# Design review: an antibody Fv against ribosome hibernation promoting factor

A lysine on a target loop stood out at this site, because in the starting model both antibody chains met it: the heavy chain paired with its charge, while the light chain lay against it and hydrogen-bonded to its backbone. The target was the ribosome hibernation promoting factor of a Gammaproteobacteria bacterium.

Target sequence: MQLDITGKHVDINERLRSNIKKKLSRIERHYDQITTVRMILSVDKIQYRAEATVHVNGNELFADTRAPDILSAIDSLVNKLDRQVIKHKEKSTRHRDRAAHR

Starting Fv: VH: QVQLQESGPGLVKPSETLSVTCTVSGGSISSDYFNWGWIRQPPGKGLEWIGSITTFGITNYNPSLKSRVTISVDTSKNQFSLKLSSVTAADTAVYYCARLQFIWDYYNPDDSSLEFLHWGQGTLVTVSS VL: DIQMTQSPSTLSASVGDSVTITCRASQSINSAVAWYQQKPGKAPKLLIYKASNLQSGVPSRFSGSGSGTEFTLTISSLQPDDFATYYCQQGYSFPLTFGQGTKLEIK

Predicted complex (target, then binder):
């Protein structure tokens, strides 16, 4: 899995990069079809936004969140992506199961 | 009760770097609920926000000072610091550190606000030859 | 950048008076205004947050109102301790900005 993190008016330090990698490793452990994750961290007025695009076998999943601090925004983002990845995995499992029964 | 105390050099020569440290007591700087900030006040004049830093080191700087300002945090010493480079006499001011409060409006996030909850006593820094 | 403009710059009043200080924002900031009191040689003290909420430990004779672009701080029944300089501050958007201050003097 390739992880690209961009800051818009937010300086990304190594502590933050390491925290993000750790949280995303949870998603990768239960779904290994992820190729790239592109994450954008930004500040809008006084609140933080975290958004990501996840590429899975030629498909694209997207989520974004807003919060009063960047850690909360990232946590919410990872939880949203985790739910979307699980939903995508379950859809792929149903297609394989239908094909096998034919 | 959280208390903040600035410490700094008192006198800085022109073109050098001004450095002030804020020591936090009665609470942890590692708290995820607050931002930490610097404000200055030239003698007899108004207040100017310099910048702020979050727990994970995310900074926001006043654009008027951004090229010269660095704010950092040292969680092991429970301190955060201001550095202002290339100073002139215009940088003579009382420097305050502060604990910022984020008032989050859950139902209308655009109606949220950021205020200076607790202030240090201030330390005068004079820029002079 | 959001500019905050206070009026008046100086206000003379007597103990027992009620006074109003006005702060105008250069654009709508909803309710994201705070008010501070500063006495000579001292740090500012938070009085009002989010336009109308009284900070803990602040006397109830202080009140705030307004939304959008126009905000007021009202001090009813002035006490000797209330003669100070007052600042508004917008907390809506970075960079955070202050009004220029209003000096409240004894008449």
């Amino acid at each position: 899995m390739q992880l690209d993190i961009t800051g818009k008016h937010v300086d990304i330090n190594e502590r933050l990069r390491s925290n993000i990698k750790k949280k995303l490793s949870r998603i990768e452990r239960h779904y290994d079809q992820i190729t790239t994750v592109r994450m954008i961290l930004s500040v809008d007025k006084i609140q933080y936004r975290a958004e990501a695009t996840v590429h899975v076998n030629g498909n694209e999943l997207f989520a974004d969140t807003r919060a009063p601090d960047i850690l909360s925004a990232i946590d919410s983002l990872v939880n949203k992506l985790d739910r979307q990845v699980i939903k995508h995995k379950e859809k792929s499992t149903r297609h394989r199961d239908r094909a096998a029964h034919r | 009760q959280v208390q903040l105390q600035e410490s700094g050099p008192g006198l800085v020569k022109p073109s050098e770097t001004l450095s002030v440290t804020c020591t936090v007591s009665g609470g942890s700087i590692s708290s995820d609920y607050f931002n930490w900030g610097w404000i200055r006040q030239p003698p007899g004049k108004g207040l100017e926000w310099i910048g702020s830093i979050t727990t994970f080191g995310i900074t926001n700087y006043n654009p008027s000072l951004k090229s010269r300002v660095t704010i950092s945090v040292d969680t092991s010493k429970n301190q955060f610091s201001l550095k202002l480079s290339s100073v002139t006499a215009a940088d003579t001011a009382v420097y305050y550190c502060a604990r910022l409060q984020f008032i989050w409006d859950y139902y209308n996030p655009d109606d949220s606000s950021l205020e200076f909850l607790h202030w240090g006593q201030g330390t005068l820094v004079t820029v002079s030859s | 950048d959001i500019q905050m403009t206070q009026s008046p710059s100086t206000l003379s009043a007597s103990v027992g008076d009620s006074v109003t200080i006005t702060c105008r924002a250069s654009q709508s900031i909803n309710s994201a205004v705070a008010w501070y009191q500063q006495k000579p040689g001292k740090a500012p003290k938070l009085l009002i947050y989010k336009a109308s909420n009284l900070q803990s430990g602040v006397p109830s004779r202080f009140s705030g109102s307004g939304s959008g672009t126009e905000f007021t701080l009202t001090i009813s029944s002035l006490q000797p301790d209330d003669f100070a300089t007052y600042y508004c501050q917008q907390g809506y958007s970075f960079p955070l900005t202050f009004g220029q201050g209003t000096k409240l003097e004894i008449k």

All structures and outcomes here were computed, and none was checked by experiment. Numbering is sequential along each chain and follows no antibody scheme.

At the start, CDR-L3 lay along target V43, K45 and I46. CDR-H3 covered target I46, Q47, A67 and P68, with heavy D110 forming the salt bridge to target K45. CDR-H2 reached the helical patch around target R15 and L71, and also met target V10 and Y48.

## 1. Heavy F56T

Heavy F56 in CDR-H2 rested against target R15, L16, N19 and L71 and made a backbone hydrogen bond to target N13. With threonine in its place, the mutant ranked about level with the starting design, which remained the current lead. The threonine contacted target D69 and L71 and hydrogen-bonded to D69, so a new polar contact may have offset the loss of the ring.

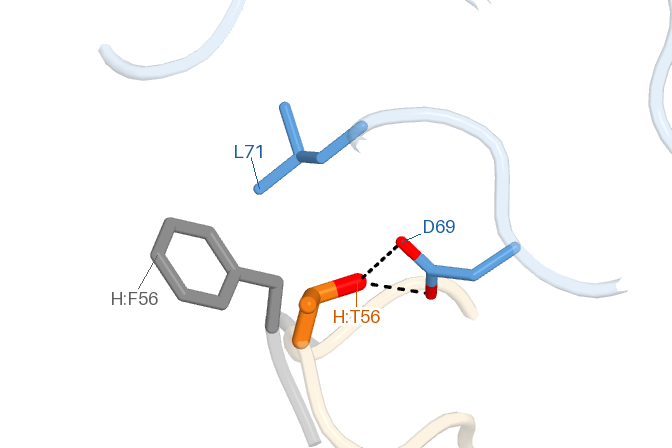
Heavy F56T beside target D69 and L71, with the old side chain in gray, the new one in orange and target residues in blue. These views use one predicted model apiece and draw its polar contacts as dashes; only those that persist from model to model count as bonds in the text.

## 2. Light F94A

This edit cut light F94 in CDR-L3 back to alanine. The ring had packed against target V43 and I46, while its backbone bonded to that of target K45. The mutant underperformed in silico. It could not be placed reliably on the target, so its contacts were unknown, but a methyl group was probably too small to cover this hydrophobic spot.

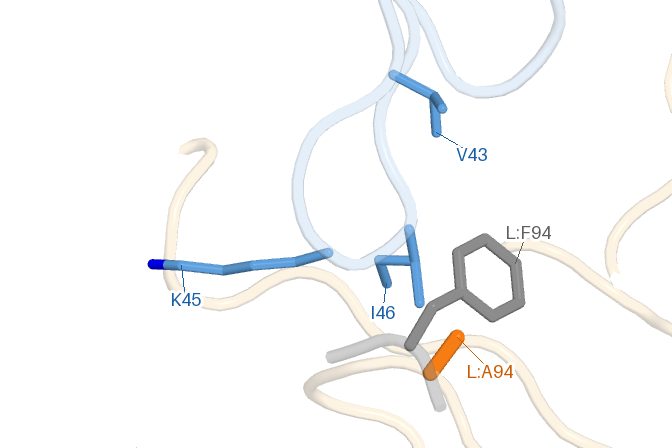
Light F94A with target V43, K45 and I46.

## 3. Heavy T55P

Proline replaced heavy T55, a CDR-H2 residue with a backbone hydrogen bond to target R15. The predicted effect was neutral, and the edit was not kept. The proline only grazed target R15, and neighbouring heavy F56 lost its backbone bond to target N13. Either these bonds contributed little or a stiffer loop made up for them.

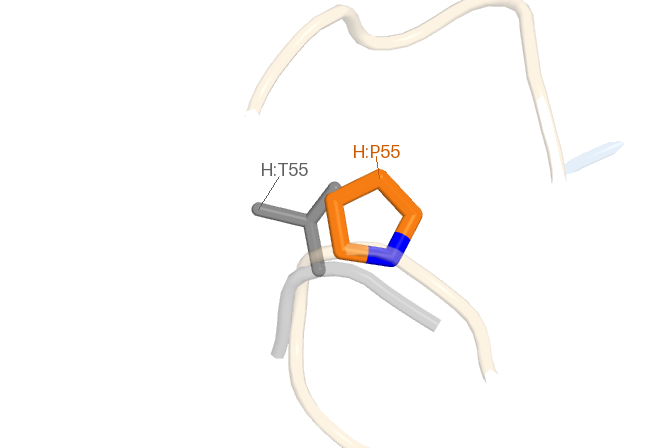
Heavy T55P, with no target residue near enough to be drawn.

## 4. Heavy T59N

Heavy T59 in CDR-H2, which just brushed target H9 and D11, became asparagine. The ranking hardly moved, and threonine stayed. Asparagine found no lasting contact with the target, as might be expected when one small polar residue replaces another at the rim of an interface.

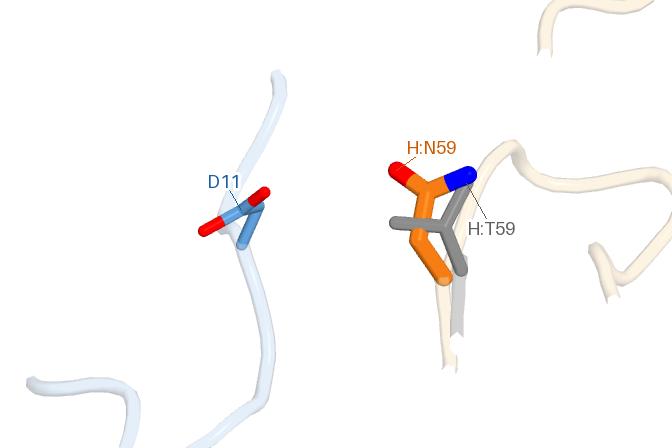
Heavy T59N near target D11.

## 5. Light G91L

Light G91 in CDR-L3 had only marginal contact with target I46 before it was changed to leucine. The modelled interface deteriorated sharply, and no dependable pose emerged. Leucine may have crowded the space beside the target loop, or CDR-L3 may have needed a backbone shape that glycine adopts more easily.

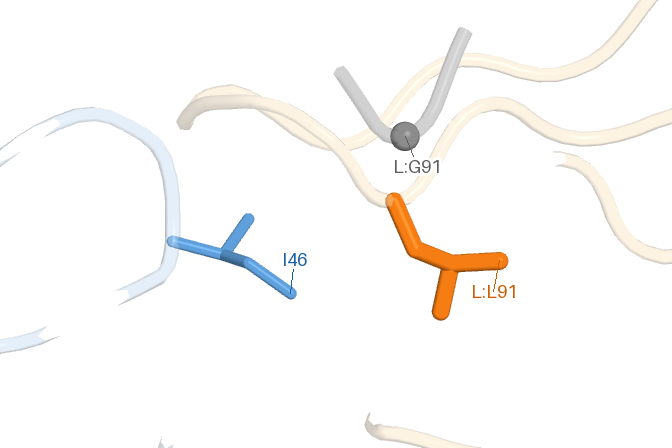
Light G91L next to target I46.

## 6. Light Y92L

Leucine was substituted for light Y92, the CDR-L3 tyrosine that lay against target K45 and hydrogen-bonded to it. This edit was predicted to weaken binding. The resulting pose was too uncertain to read. Tyrosine offers a flat face for a lysine's carbon chain and a hydroxyl for polar contact, and losing that combination was a plausible cause.

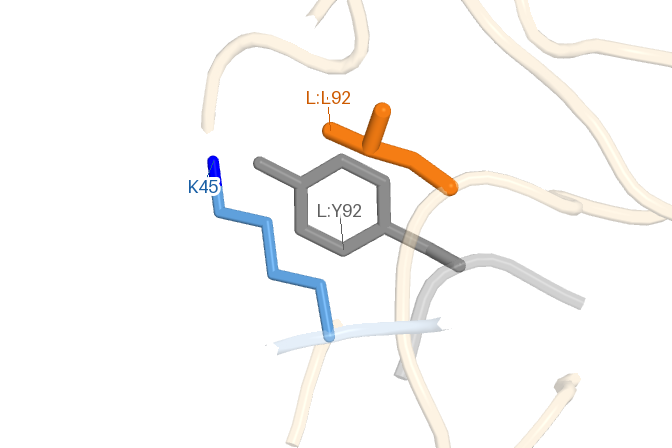
Light Y92L with target K45.

## 7. Heavy S112W

Heavy S112 in CDR-H3, in faint contact with target I46, was enlarged to tryptophan. The mutant ranked lower than the current lead. With no trustworthy placement there were no new contacts to inspect, although the indole may simply have been too large to fit between CDR-H3 and the target loop.

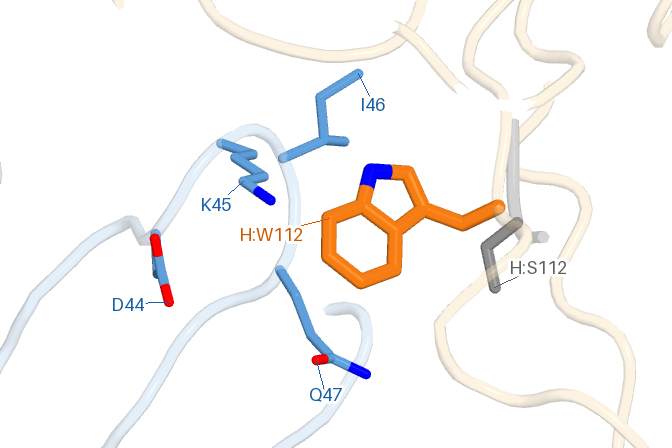
Heavy S112W alongside target D44, K45, I46 and Q47.

## 8. Heavy W104Y

Heavy W104 in CDR-H3 spread across target Q47, A67 and P68. Exchanging it for tyrosine left the modelled interface about as good as before, and tryptophan was retained. The smaller ring packed only against target P68, which apparently sufficed in this background.

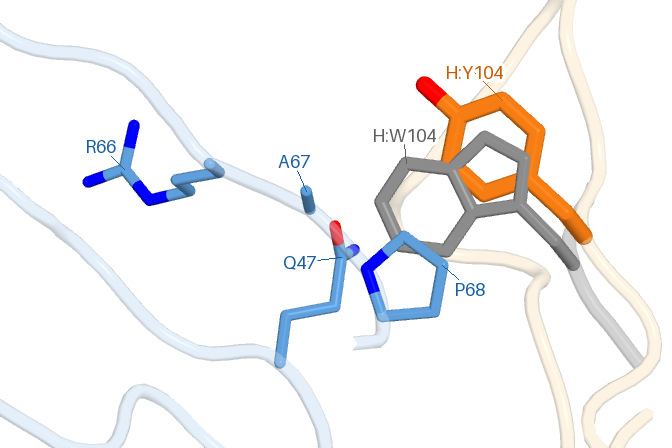
Heavy W104Y with target Q47, R66, A67 and P68.

## 9. Light F94L

Light F94, with its ring on target V43 and I46 and its backbone bonded to target K45, was changed to leucine. The mutant outperformed the starting design in silico and became the current lead. Leucine kept the backbone bond and the packing against target I46 but gave up target V43. Taken with the alanine result, this suggested that the position needed hydrophobic bulk but no ring. The contacts alone did not explain leucine's advantage.

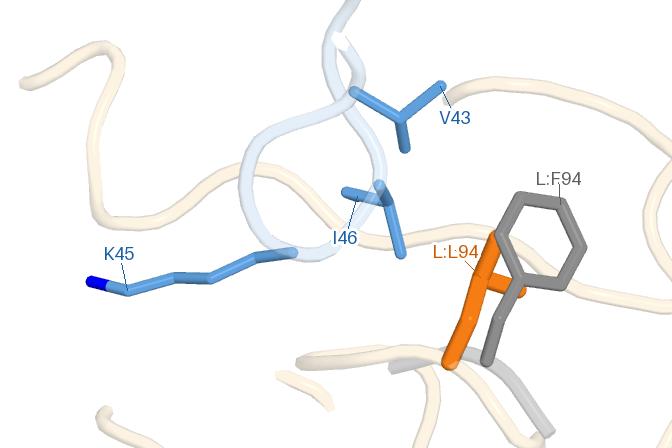
Light F94L with target V43, K45 and I46.

## 10. Heavy W104Y

The tyrosine edit was repeated on the current lead carrying light F94L, where heavy W104 covered target R66 as well as Q47, A67 and P68. Here the predicted effect was negative. Tyrosine merely skimmed target Q47, heavy I58 came off target V10, and heavy P109 lost a backbone hydrogen bond to target Q47. The broad indole seemed to matter more in this pose, a reminder that an edit tolerated in one background can be costly in another.

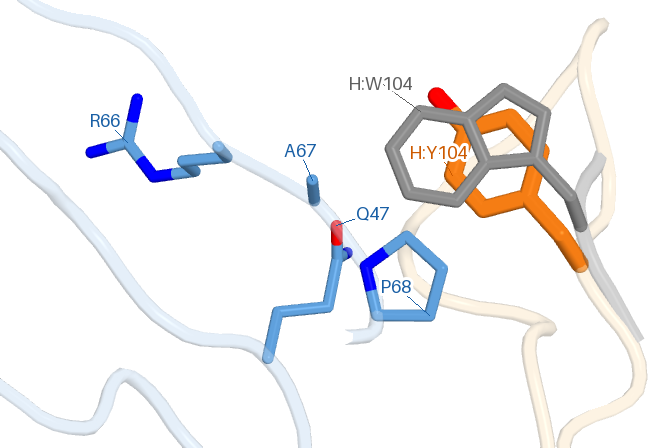
Heavy W104Y beside target Q47, R66, A67 and P68.

## 11. Light Y92V

Light Y92, still packed against target K45 and hydrogen-bonded to it, was replaced by valine. The modelled interface deteriorated. Valine made only glancing contact with target K45 and I46, and the hydrogen bond was gone. As with leucine at this position, an aliphatic side chain appeared to be a poor substitute for a polar aromatic one beside the lysine.

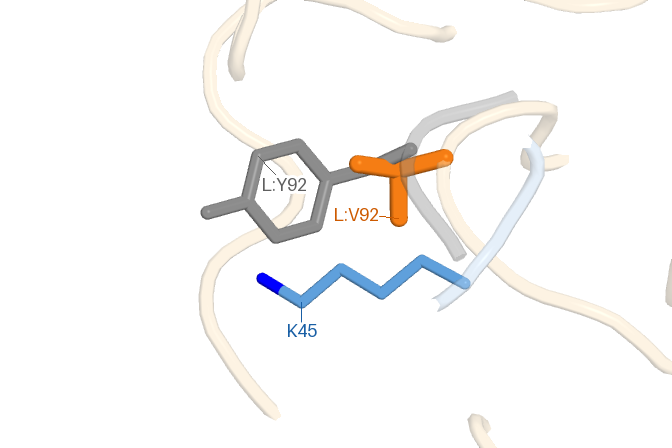
Light Y92V next to target K45.

## 12. Heavy S112P

Proline took the place of heavy S112, which sat at the very edge of target I46 and Q47 in the current lead. In silico, the mutant underperformed. Proline did pack against target I46, but heavy W104 lost its hold on target Q47, A67 and P68. The constrained backbone probably reshaped CDR-H3, gaining a local contact at the expense of a broader one.

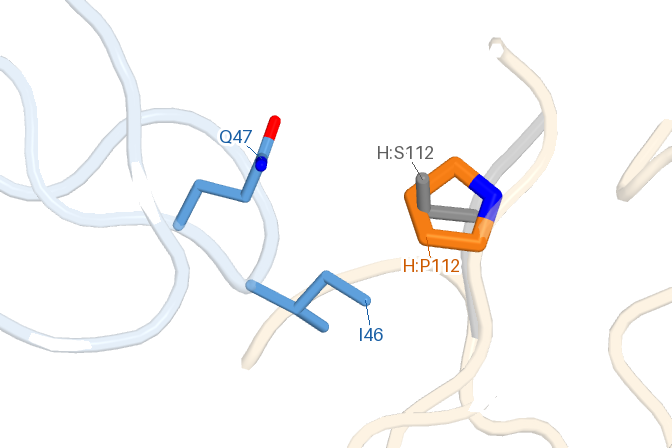
Heavy S112P with target I46 and Q47.

## 13. Heavy G57D

Heavy G57 in CDR-H2, which had no consistent contact with the target, became aspartate. The edit was predicted to strengthen binding and joined light F94L in the current lead. The new carboxylate formed a salt bridge with target R15, and heavy F56 gained packing against target I70. The likely benefit was an opposite charge placed within reach of the arginine, from a position with no contact to lose.

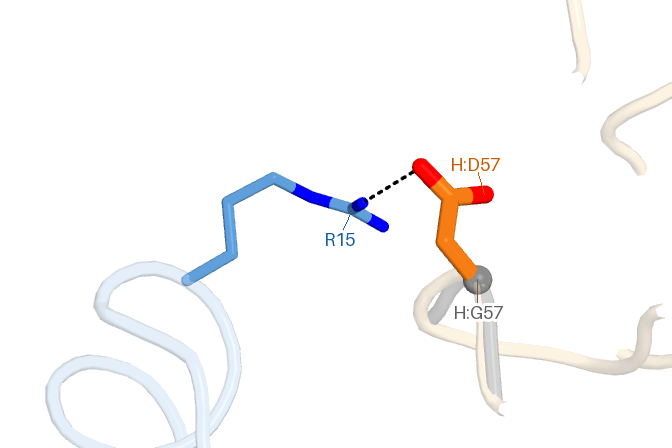
Heavy G57D near target R15.

## 14. Heavy F102V

Heavy F102 in CDR-H3, lying against target I46, Q47 and P68, was reduced to valine. The mutant ranked higher, and the edit was carried forward. Valine retained only target P68, but heavy D110 gained a hydrogen bond to target Q47 and recovered its salt bridge with target K45, which had lapsed since the starting design. Removing the ring may have let CDR-H3 settle where these polar contacts could form.

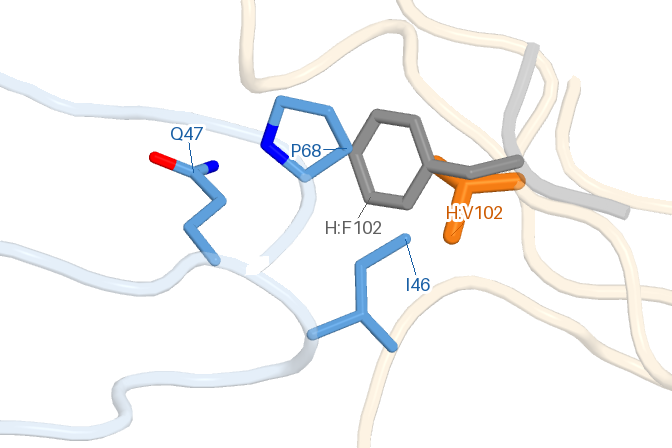
Heavy F102V with target I46, Q47 and P68.

## 15. Heavy S112I

Heavy S112, now in slight contact with target I46 alone, was changed to isoleucine. The predicted effect was strongly negative, and serine stayed. Isoleucine packed against target I46 and P68, but heavy W104 left target Q47 and R66, and heavy D110 lost its salt bridge with target K45. As with proline, added packing here seemed to displace more valuable parts of the loop.

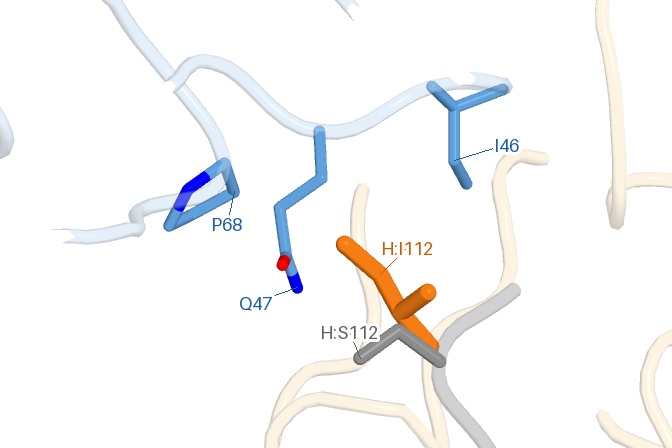
Heavy S112I beside target I46, Q47 and P68.

## The final design

The best design overall combined heavy G57D/F102V with light F94L. It ranked far higher than the starting Fv, and its interface was predicted with confidence.

Final Fv: VH: QVQLQESGPGLVKPSETLSVTCTVSGGSISSDYFNWGWIRQPPGKGLEWIGSITTFDITNYNPSLKSRVTISVDTSKNQFSLKLSSVTAADTAVYYCARLQVIWDYYNPDDSSLEFLHWGQGTLVTVSS VL: DIQMTQSPSTLSASVGDSVTITCRASQSINSAVAWYQQKPGKAPKLLIYKASNLQSGVPSRFSGSGSGTEFTLTISSLQPDDFATYYCQQGYSLPLTFGQGTKLEIK

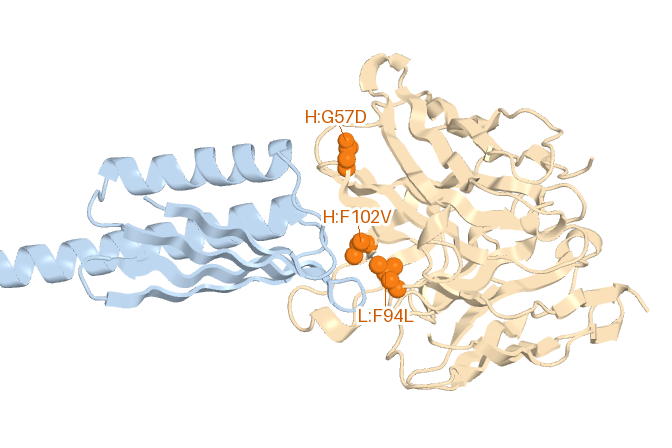
The final complex, with the target in pale blue, the Fv in pale orange and the side chains of heavy G57D/F102V and light F94L as orange spheres.

## What this target wants from a binder

The predictions favored a shared grip on target K45, I46 and Q47. On the light chain, that meant tyrosine at 92 against the lysine and a medium-sized hydrophobic residue at 94, where leucine ranked above phenylalanine and alanine below it. On the heavy chain, it meant aspartate at 110 paired with target K45 and Q47, a compact valine at 102, and a broad tryptophan at 104 across target Q47 and R66 to P68.

At the helical patch, the models preferred an acidic residue at heavy 57 facing target R15. Nearby heavy 55, 56 and 59 each tolerated the one substitution tried.

The predictions argued against bulk at light 91, aliphatic residues at light 92, and large or rigid replacements for the serine at heavy 112. Across CDR-H3, they favored edits that preserved the contacts of heavy W104 and D110, even when the edited residue itself touched less of the target.